The target was a limonene-1,2-epoxide hydrolase family protein from Nocardioides.

Target sequence: MTDSTVVVRDFLSLLENGRAAEAVEMLTPDAQWRNTGLPTLRGRRMRRVLLDLERRHIRFRADMHHLAADGDVVLTDRTDFLRIGRWEASFWVCGTFHVRAGRIELWDDHYAMGNVLAGSLVGLAKMVTRR

Starting minibinder sequence: MIVIKREDGGILIYVRDYLVLYKDGEWQNLKSPKKLSKKSQEELLEVAKNPQKYTDEEVEAIILA

Structure prediction before any mutation:
């Protein structure tokens, strides 16, 4: 059974393991990627950004605290980690995914602004003090 | 409707494209910077205790009160 929670776990796992080319194949053609405070990326631009992040060695990891579905909608409760060289930031994120026919059509992440700022400042401090 | 009860006492409710978080004694709308009304704050606690008693439409109305 390919339920929506499995689709989401597999998608994020592929991104975590540097398999972005495979991850983008799990998107619908017009999939949308939303992040609080940023313009929506869709379709080819979403795919291009995901591939470019990997090509530029921006590493992603998610600690999945909770994951639950209601039909085609999956709600996730995560701590995300982004690493660029020696800089790493972590922040809590609450995201929803909409799954259609086994593919992701929407990835909609919501951040508490304080968490994003705190994680970014810690990462910047680590980068500066280790140079 | 999706209800997640977190180990730290936080609660997430997703319903009809609304997403609200209970943290530090307060509910906040993660899709909007505007504060939820005092009425919504009180009623969402009851929704979280007994989500099976509410339809999605009722919870949406509670959020928008």
């Amino acid at each position: 059974m390919t339920d929506s929670t499995v689709v989401v776990r597999d998608f994020l796992s592929l991104l975590e393991n540097g398999r972005a080319a495979e991850a983008v194949e799990m998107l619908t053609p017009d999939a949308q990627w939303r992040n609080t405070g940023l313009p929506t990326l869709r379709g080819r631009r979403m795919r291009r950004v995901l591939l470019d992040l990997e090509r530029r060695h921006i590493r992603f990891r998610a600690d999945m605290h909770h994951l639950a579905a209601d039909g085609d909608v999956v709600l996730t409760d995560r701590t995300d980690f982004l690493r660029i060289g020696r800089w790493e930031a972590s922040f809590w994120v609450c995201g929803t995914f909409h799954v259609r026919a086994g593919r992701i059509e929407l990835w909609d992440d919501h951040y508490a602004m304080g968490n994003v700022l705190a994680g970014s400042l810690v990462g910047l401090a680590k980068m500066v003090t280790r140079r | 409707m999706i209800v997640i009860k977190r180990e730290d006492g936080g609660i997430l409710i997703y319903v009809r494209d609304y997403l609200v978080l209970y943290k530090d004694g307060e509910w906040q709308n993660l899709k909007s910077p505007k504060k939820l009304s005092k009425k919504s704050q009180e009623e969402l606690l009851e929704v979280a205790k007994n989500p099976q008693k509410y339809t999605d439409e009722e919870v949406e109305a509670i959020i928008l009160a």

All structures and binding effects described here were predicted by computation, and none was measured.

## Candidate 1

The predicted effect of p.Ile2Leu, p.Arg6Tyr and p.Glu7Gln was much weaker binding. Binder Ile2, on the first strand, had rested against target Ala68, Ala69, Asp70, Val73 and Leu75. Arg6 had contacted target His66 and Trp92 and formed a salt bridge with Asp77, whereas binder Glu7 had no stable partner. The candidate could not be placed reliably on the target, and the starting sequence remained the working design.

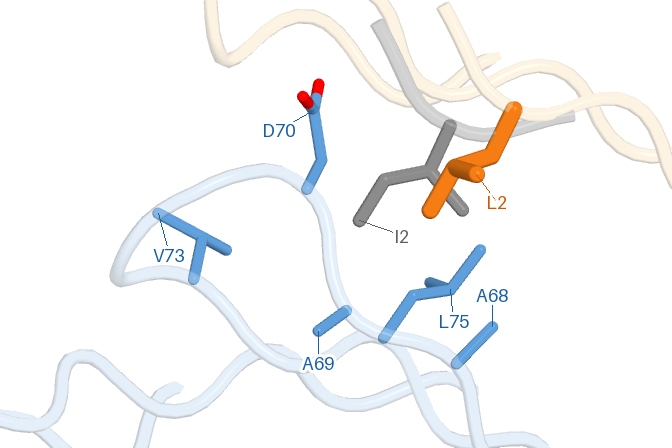
The p.Ile2Leu site, with the old side chain in gray, the new in orange, and target Ala68, Ala69, Asp70, Val73 and Leu75 in blue. Dashes in these pictures mark polar contacts in a single prediction; only those that persist from model to model count as bonds in the text.

## Candidate 2

With p.Arg6Leu, p.Leu19Met and p.Lys31Arg installed, the binder was predicted to be far inferior. Leu19, on the third strand, had met target Leu75, Cys94 and His110, while loop residue Lys31 had paired with target Asp108. Methionine preserved hydrophobicity and Arg31 preserved charge, but Leu6 could not form a salt bridge. No dependable complex emerged to show which change mattered.

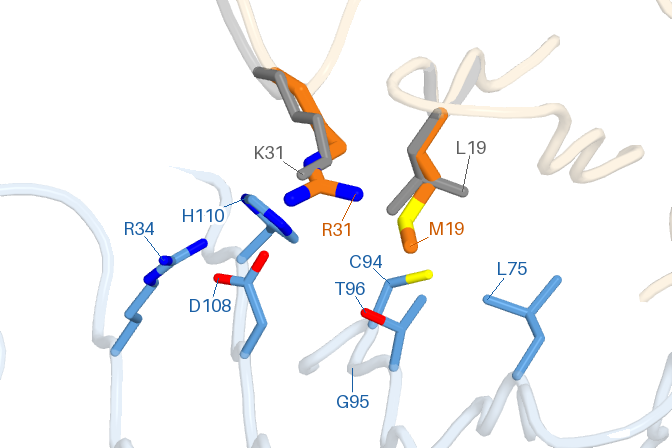
Replacements p.Leu19Met and p.Lys31Arg, overlaid on the earlier pose, near target Leu75, Cys94, Asp108 and His110.

## Candidate 3

The binder bearing p.Arg6Lys, p.Leu19Lys and p.Leu30Val was expected to engage the target far less tightly than the working design. Loop residue Leu30 had touched target Cys94 and His110, with a backbone hydrogen bond to the latter. The new binding mode was uncertain, although placing a charge in the largely nonpolar surroundings of Leu19 was a plausible cost.

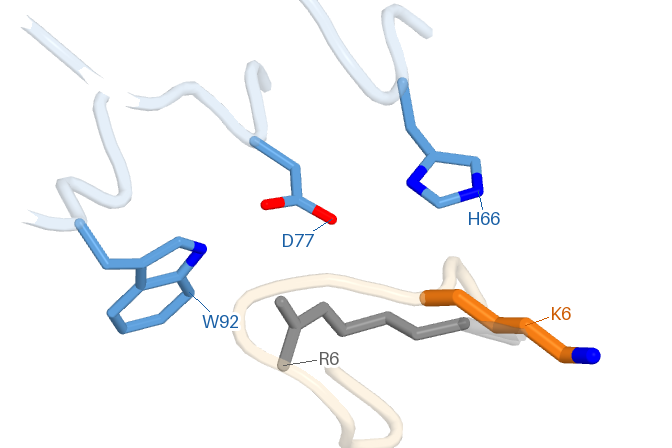
Replacement p.Arg6Lys, overlaid on the earlier pose, near target His66, Asp77 and Trp92.

## Candidate 4

For p.Ala61Glu, predicted binding held about steady. Neither residue at this second-helix position made lasting contact with the target, consistent with the added charge mattering little. The replacement was not retained.

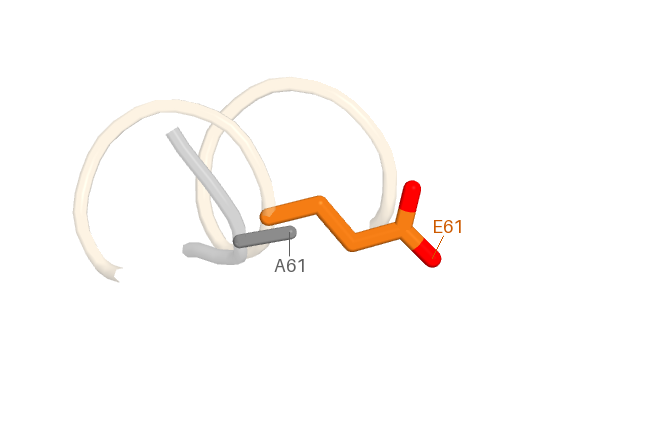
Replacement p.Ala61Glu, with no target residue near enough to draw.

## Candidate 5

Once p.Arg6Glu, p.Glu7Lys and p.Leu19Glu were made, the modelled grip was far looser than that of the working design. No reliable pose was found. In the earlier arrangement, Glu6 would have faced the like charge of target Asp77, and Glu19 would have brought a carboxylate against target Leu75. Either could have contributed, as could the charge reversal at position 7.

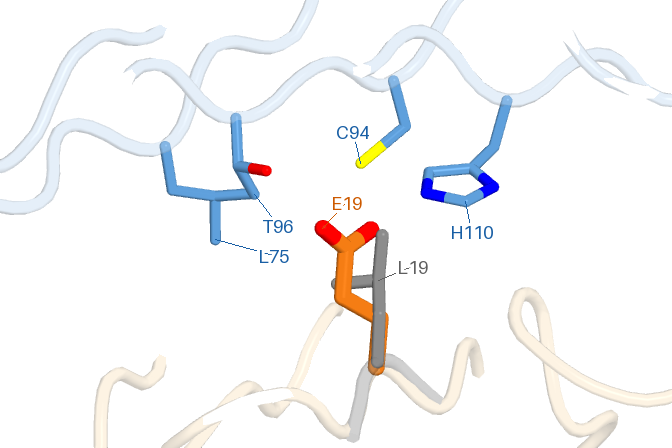
Replacement p.Leu19Glu, overlaid on the earlier pose, near target Leu75, Cys94, Thr96 and His110.

## Candidate 6

Tested computationally, p.Glu7Thr came out far behind the working design. Loop residue Glu7 had made no persistent target contact, yet this replacement alone left the binder without a well-defined pose. The contacts did not explain the loss; an effect on loop shape or charge balance was possible.

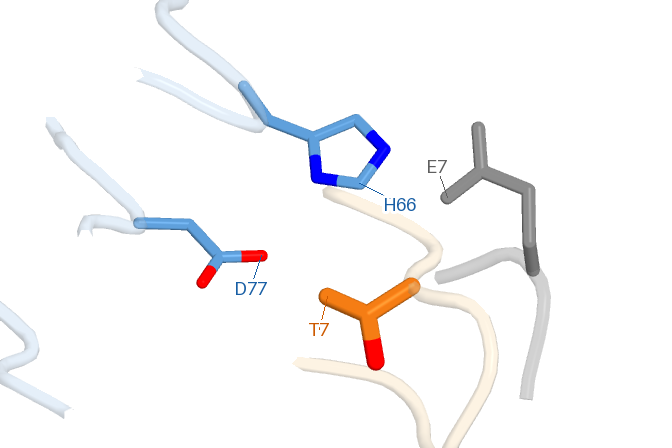
Replacement p.Glu7Thr, overlaid on the earlier pose, near target His66 and Asp77.

## Candidate 7

The expected result of p.Glu7Val, p.Tyr14His and p.Leu30Ile was much weaker binding. Tyr14, on the second strand, had lain against target Val73 and Thr96 and hydrogen-bonded to His98. A smaller, more polar ring might have covered this patch poorly, but the new contacts were unresolved, and replacing Glu7 alone had already been costly.

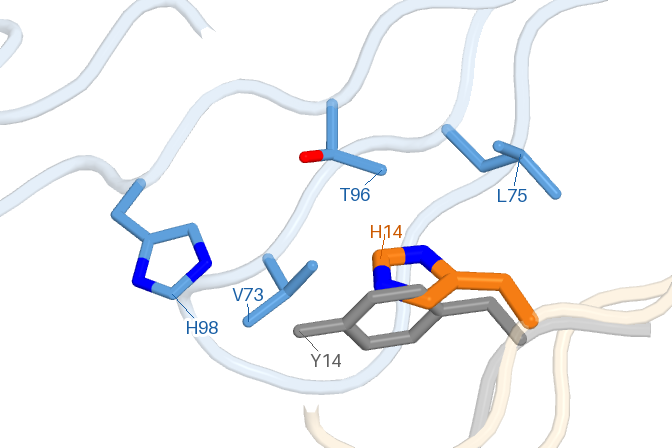
Replacement p.Tyr14His, overlaid on the earlier pose, near target Val73, Leu75, Thr96 and His98.

## Candidate 8

With p.Met1Asn, p.Lys5Tyr and p.Glu7Ser in place, a far inferior binder was predicted. Met1 had made a backbone hydrogen bond to target Asp70, which need not depend on the side chain, and Lys5 had only grazed target His66. Placement was again uncertain, as in every earlier candidate lacking Glu7, although the other replacements could not be excluded as causes.

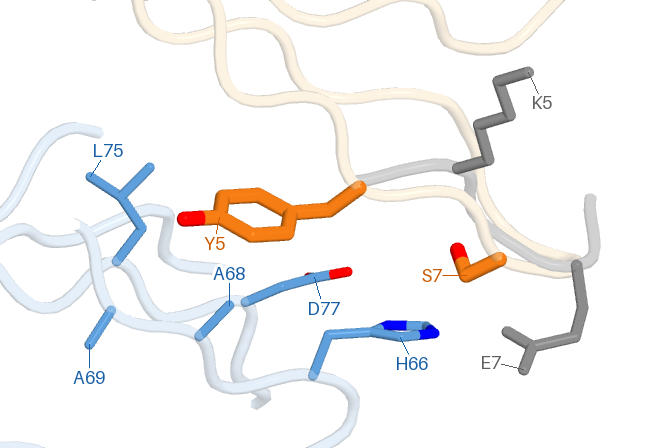
Replacements p.Lys5Tyr and p.Glu7Ser near target His66, Ala68, Ala69, Leu75 and Asp77.

## Candidate 9

The binder carrying p.Ile4Thr, p.Leu19Phe and p.Leu30Phe was computed to engage far less tightly than the working design. Ile4 had nestled against target His66, Ala68 and Leu75, and threonine offered less nonpolar surface. The two phenylalanines may also have crowded target Cys94 and His110, but there was no trustworthy pose to confirm either idea.

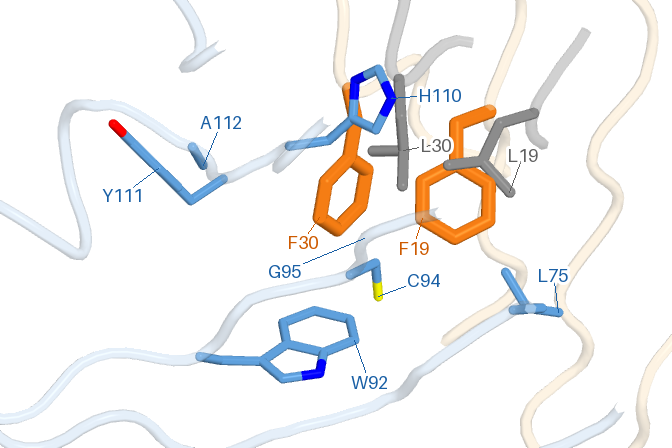
Replacements p.Leu19Phe and p.Leu30Phe near target Leu75, Trp92, Cys94 and His110.

## Candidate 10

For p.Lys5Asn, p.Leu12Trp and p.Leu30Gly, predicted binding deteriorated sharply. Leu12, on the second strand, had fitted against target Asp77, Trp92 and Cys94. Tryptophan may have been too bulky there, while glycine removed the side chain that had met target Cys94 and His110. The candidate adopted no convincing position.

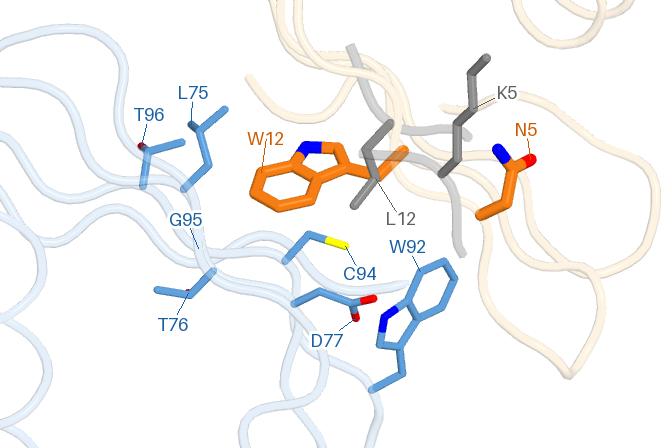
Replacements p.Leu12Trp and p.Lys5Asn near target Leu75, Asp77, Trp92 and Cys94.

## Candidate 11

Once p.Ile4Val, p.Arg6Leu and p.Leu30Trp were introduced, the binder was expected to grip far more loosely than the working design. These changes shortened a side chain facing target Leu75, removed the charge opposite target Asp77 and put a large ring in the loop beside target His110. The complex was poorly defined, and their effects could not be separated.

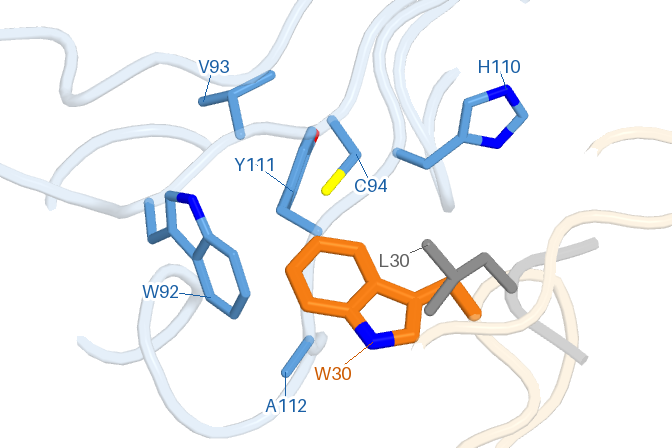
Replacement p.Leu30Trp near target Trp92, Cys94, His110 and Tyr111.

## Candidate 12

When modelled, p.Asp17Gly, p.Gln28Thr and p.Glu42Lys came out ahead of the working design. Loop residue Asp17 had sat near the like-charged target Asp108, whereas Gly17 made no lasting contact, and binder Lys31 gained a hydrogen bond to target His110. Positions 28 and 42 had no stable target partners before or after. Relief of repulsion was a plausible explanation, though it was not isolated. All three replacements entered the working design.

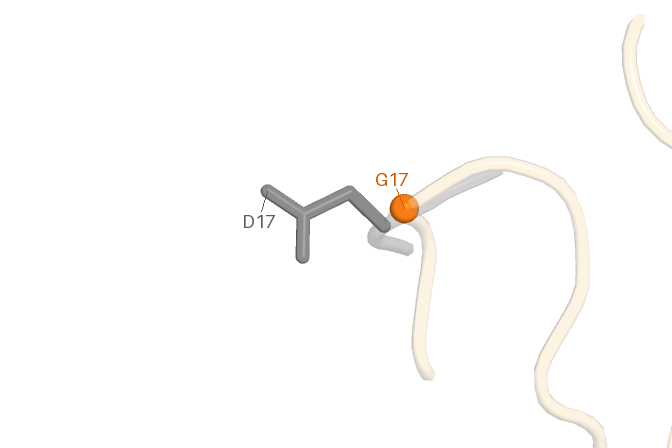
Replacement p.Asp17Gly, with no target residue near enough to draw.

## Candidate 13

The computed effect of p.Ile2Val, p.Lys31Arg and p.Leu64Glu was much weaker binding than in the updated working design. Val2 lost the contact with target Val73. Arg31 kept the salt bridge to target Asp108 and a hydrogen bond to Thr96, but lost the hydrogen bond to His110, suggesting that lysine fitted this site better. Position 64 remained out of contact. New interactions of binder Glu7 with target His66 and binder Tyr14 with target Leu75 evidently did not compensate.

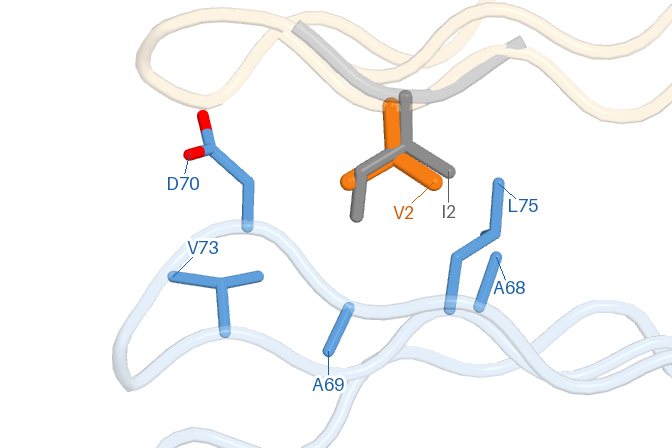
Replacement p.Ile2Val near target Ala68, Ala69, Asp70, Val73 and Leu75.

## Candidate 14

With p.Arg6Leu, p.Tyr14Ile and p.Lys31Ser installed, the binder was predicted to be greatly inferior. No credible pose was obtained. Serine lacked the reach and charge with which Lys31 had engaged target Thr96, Asp108 and His110. The ring covering target Val73 and the salt bridge to target Asp77 were also removed, leaving several possible causes.

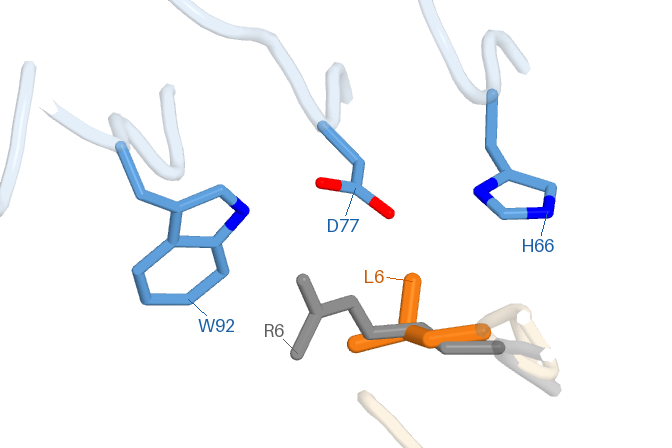
Replacement p.Arg6Leu, overlaid on the earlier pose, near target His66, Asp77 and Trp92.

## Candidate 15

The binder bearing p.Ile2Val, p.Leu19Ile and p.Lys31Arg was expected to engage far less tightly than the working design. Val2 reached only target Asp70 and Leu75, and the β-branched Ile19 only target Cys94. Arg31 touched target His110 but lacked the lysine's hydrogen bonds and salt bridge. This general thinning of the interface probably outweighed a new contact between binder Tyr14 and target Leu75.

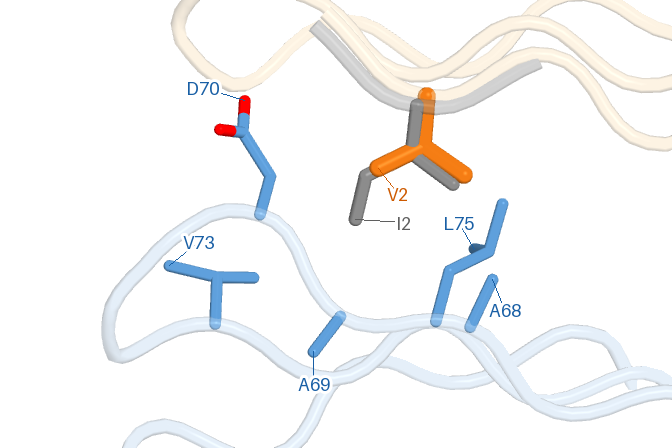
Replacement p.Ile2Val beside target Ala68, Ala69, Asp70, Val73 and Leu75.

## Candidate 16

For p.Arg6Ala, p.Leu12Met and p.Tyr14Phe, computed binding deteriorated severely. The replacements truncated the side chain facing target His66, put a more flexible one beside target Cys94 and removed the hydroxyl from the ring on target Val73 and Thr96. Without a reliable pose, the cause remained open.

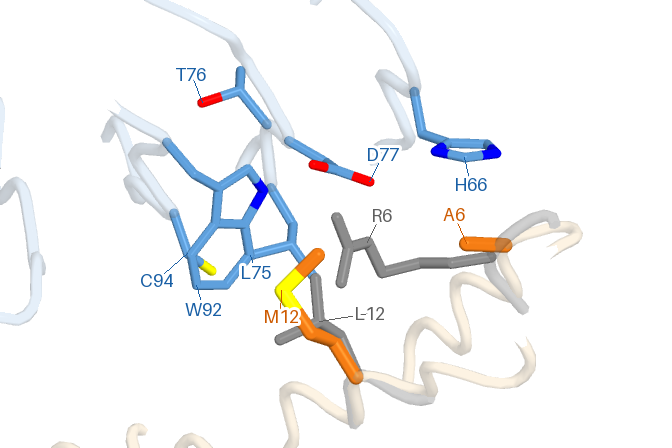
Replacements p.Leu12Met and p.Arg6Ala, overlaid on the earlier pose, near target His66, Asp77, Trp92 and Cys94.

## Candidate 17

In the prediction, p.Tyr18Lys came out ahead of the working design. Neither residue at this third-strand position touched the target consistently, so the contacts did not explain the gain. Longer-range attraction to the target's acidic residues was one possibility. Lys18 was carried forward.

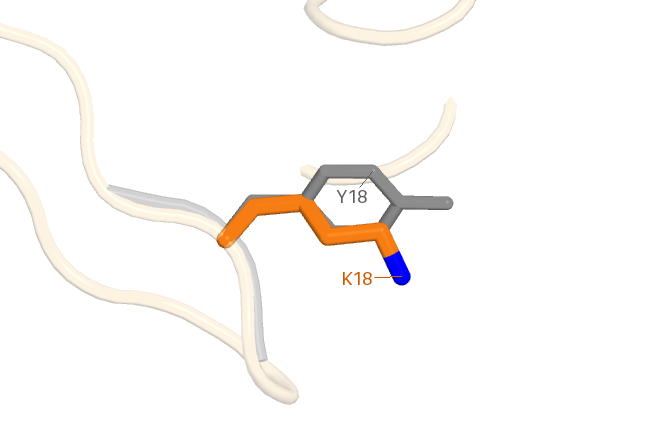
Replacement p.Tyr18Lys, with no target residue near enough to draw.

## Candidate 18

The predicted effect of p.Ile2Ala, p.Arg6Thr and p.Gly10Ala was stronger binding. Ala2 kept target Ala68 and Leu75 but released Ala69 and Asp70. Thr6 kept target His66 while giving up Trp92 and the Asp77 salt bridge, and position 10 stayed out of contact.

Elsewhere, binder Ile4 gained target Leu67 and Thr76, binder Leu12 exchanged target Asp77 and Trp92 for Leu75, and binder Leu19 lost target Cys94. Smaller side chains may together have let the first strand settle closer, and Ala10 may have stiffened the second, but no replacement could be credited alone. All three joined the working design.

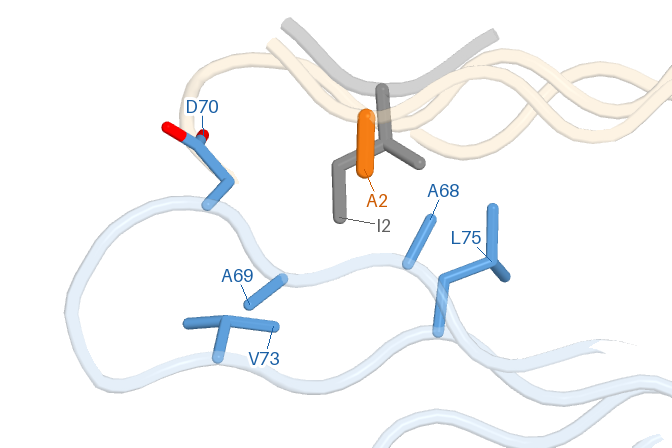
Replacement p.Ile2Ala near target Ala68, Ala69, Asp70, Val73 and Leu75.

## Candidate 19

With p.Met1Arg, p.Ala2Leu and p.Lys5Leu installed, the binder was predicted to be far inferior to the working design. Arg1 retained the backbone hydrogen bond to target Asp70, and Leu5, like lysine, only brushed target His66. Leu2 regained target Ala69 and Asp70, but binder Ile4 lost target Leu67, Ala68 and Thr76. The larger residue at position 2 may have displaced the strand. The replacements were discarded.

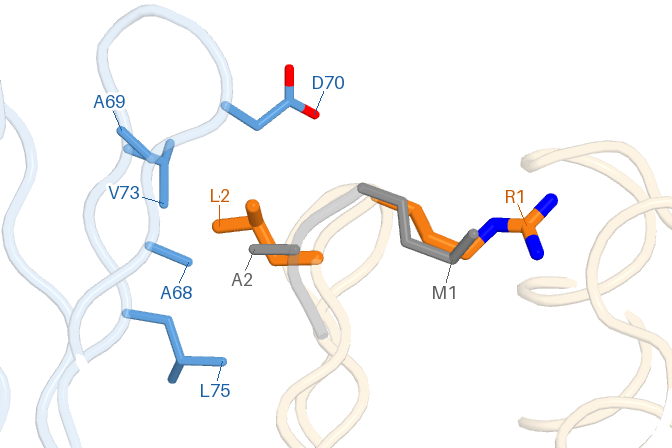
Replacements p.Ala2Leu and p.Met1Arg near target Ala68, Ala69, Asp70, Val73 and Leu75.

## Final design and target preferences

Candidate 18 was the best overall, with a confidently modelled interface and far better predicted binding than the start. It carried p.Ile2Ala, p.Arg6Thr, p.Gly10Ala, p.Asp17Gly, p.Tyr18Lys, p.Gln28Thr and p.Glu42Lys.

Final sequence: MAVIKTEDGAILIYVRGKLVLYKDGEWTNLKSPKKLSKKSQKELLEVAKNPQKYTDEEVEAIILA

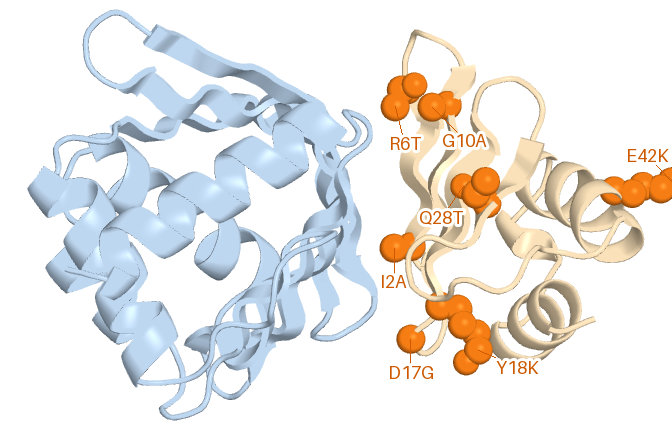
The final complex, with the target in pale blue, the binder in pale orange and side chains differing from the start as orange spheres.

The predictions favored moderately sized nonpolar side chains against the target's strands. Binder Ile4, Leu12 and Leu19 converged on target Leu75, binder Tyr14 covered target Val73 and Thr96, and binder Leu21 met target Trp92. In the binder loop, Leu30 lay against target Cys94 and His110, while Lys31 supplied a long cationic side chain for target Thr96, Asp108 and His110. Small residues at binder positions 2 and 6 were favored in combination with Ala10, a setting in which the salt bridge to target Asp77 was dispensable.

The predictions also favored keeping binder Glu7, placing lysine at position 18 and, less certainly, avoiding an acid at position 17. They disfavored candidates with charge at position 19, aromatic bulk at 12, 19 or 30, or substitutes for Ile4, Tyr14 or Lys31, although each of these was tested only alongside other replacements.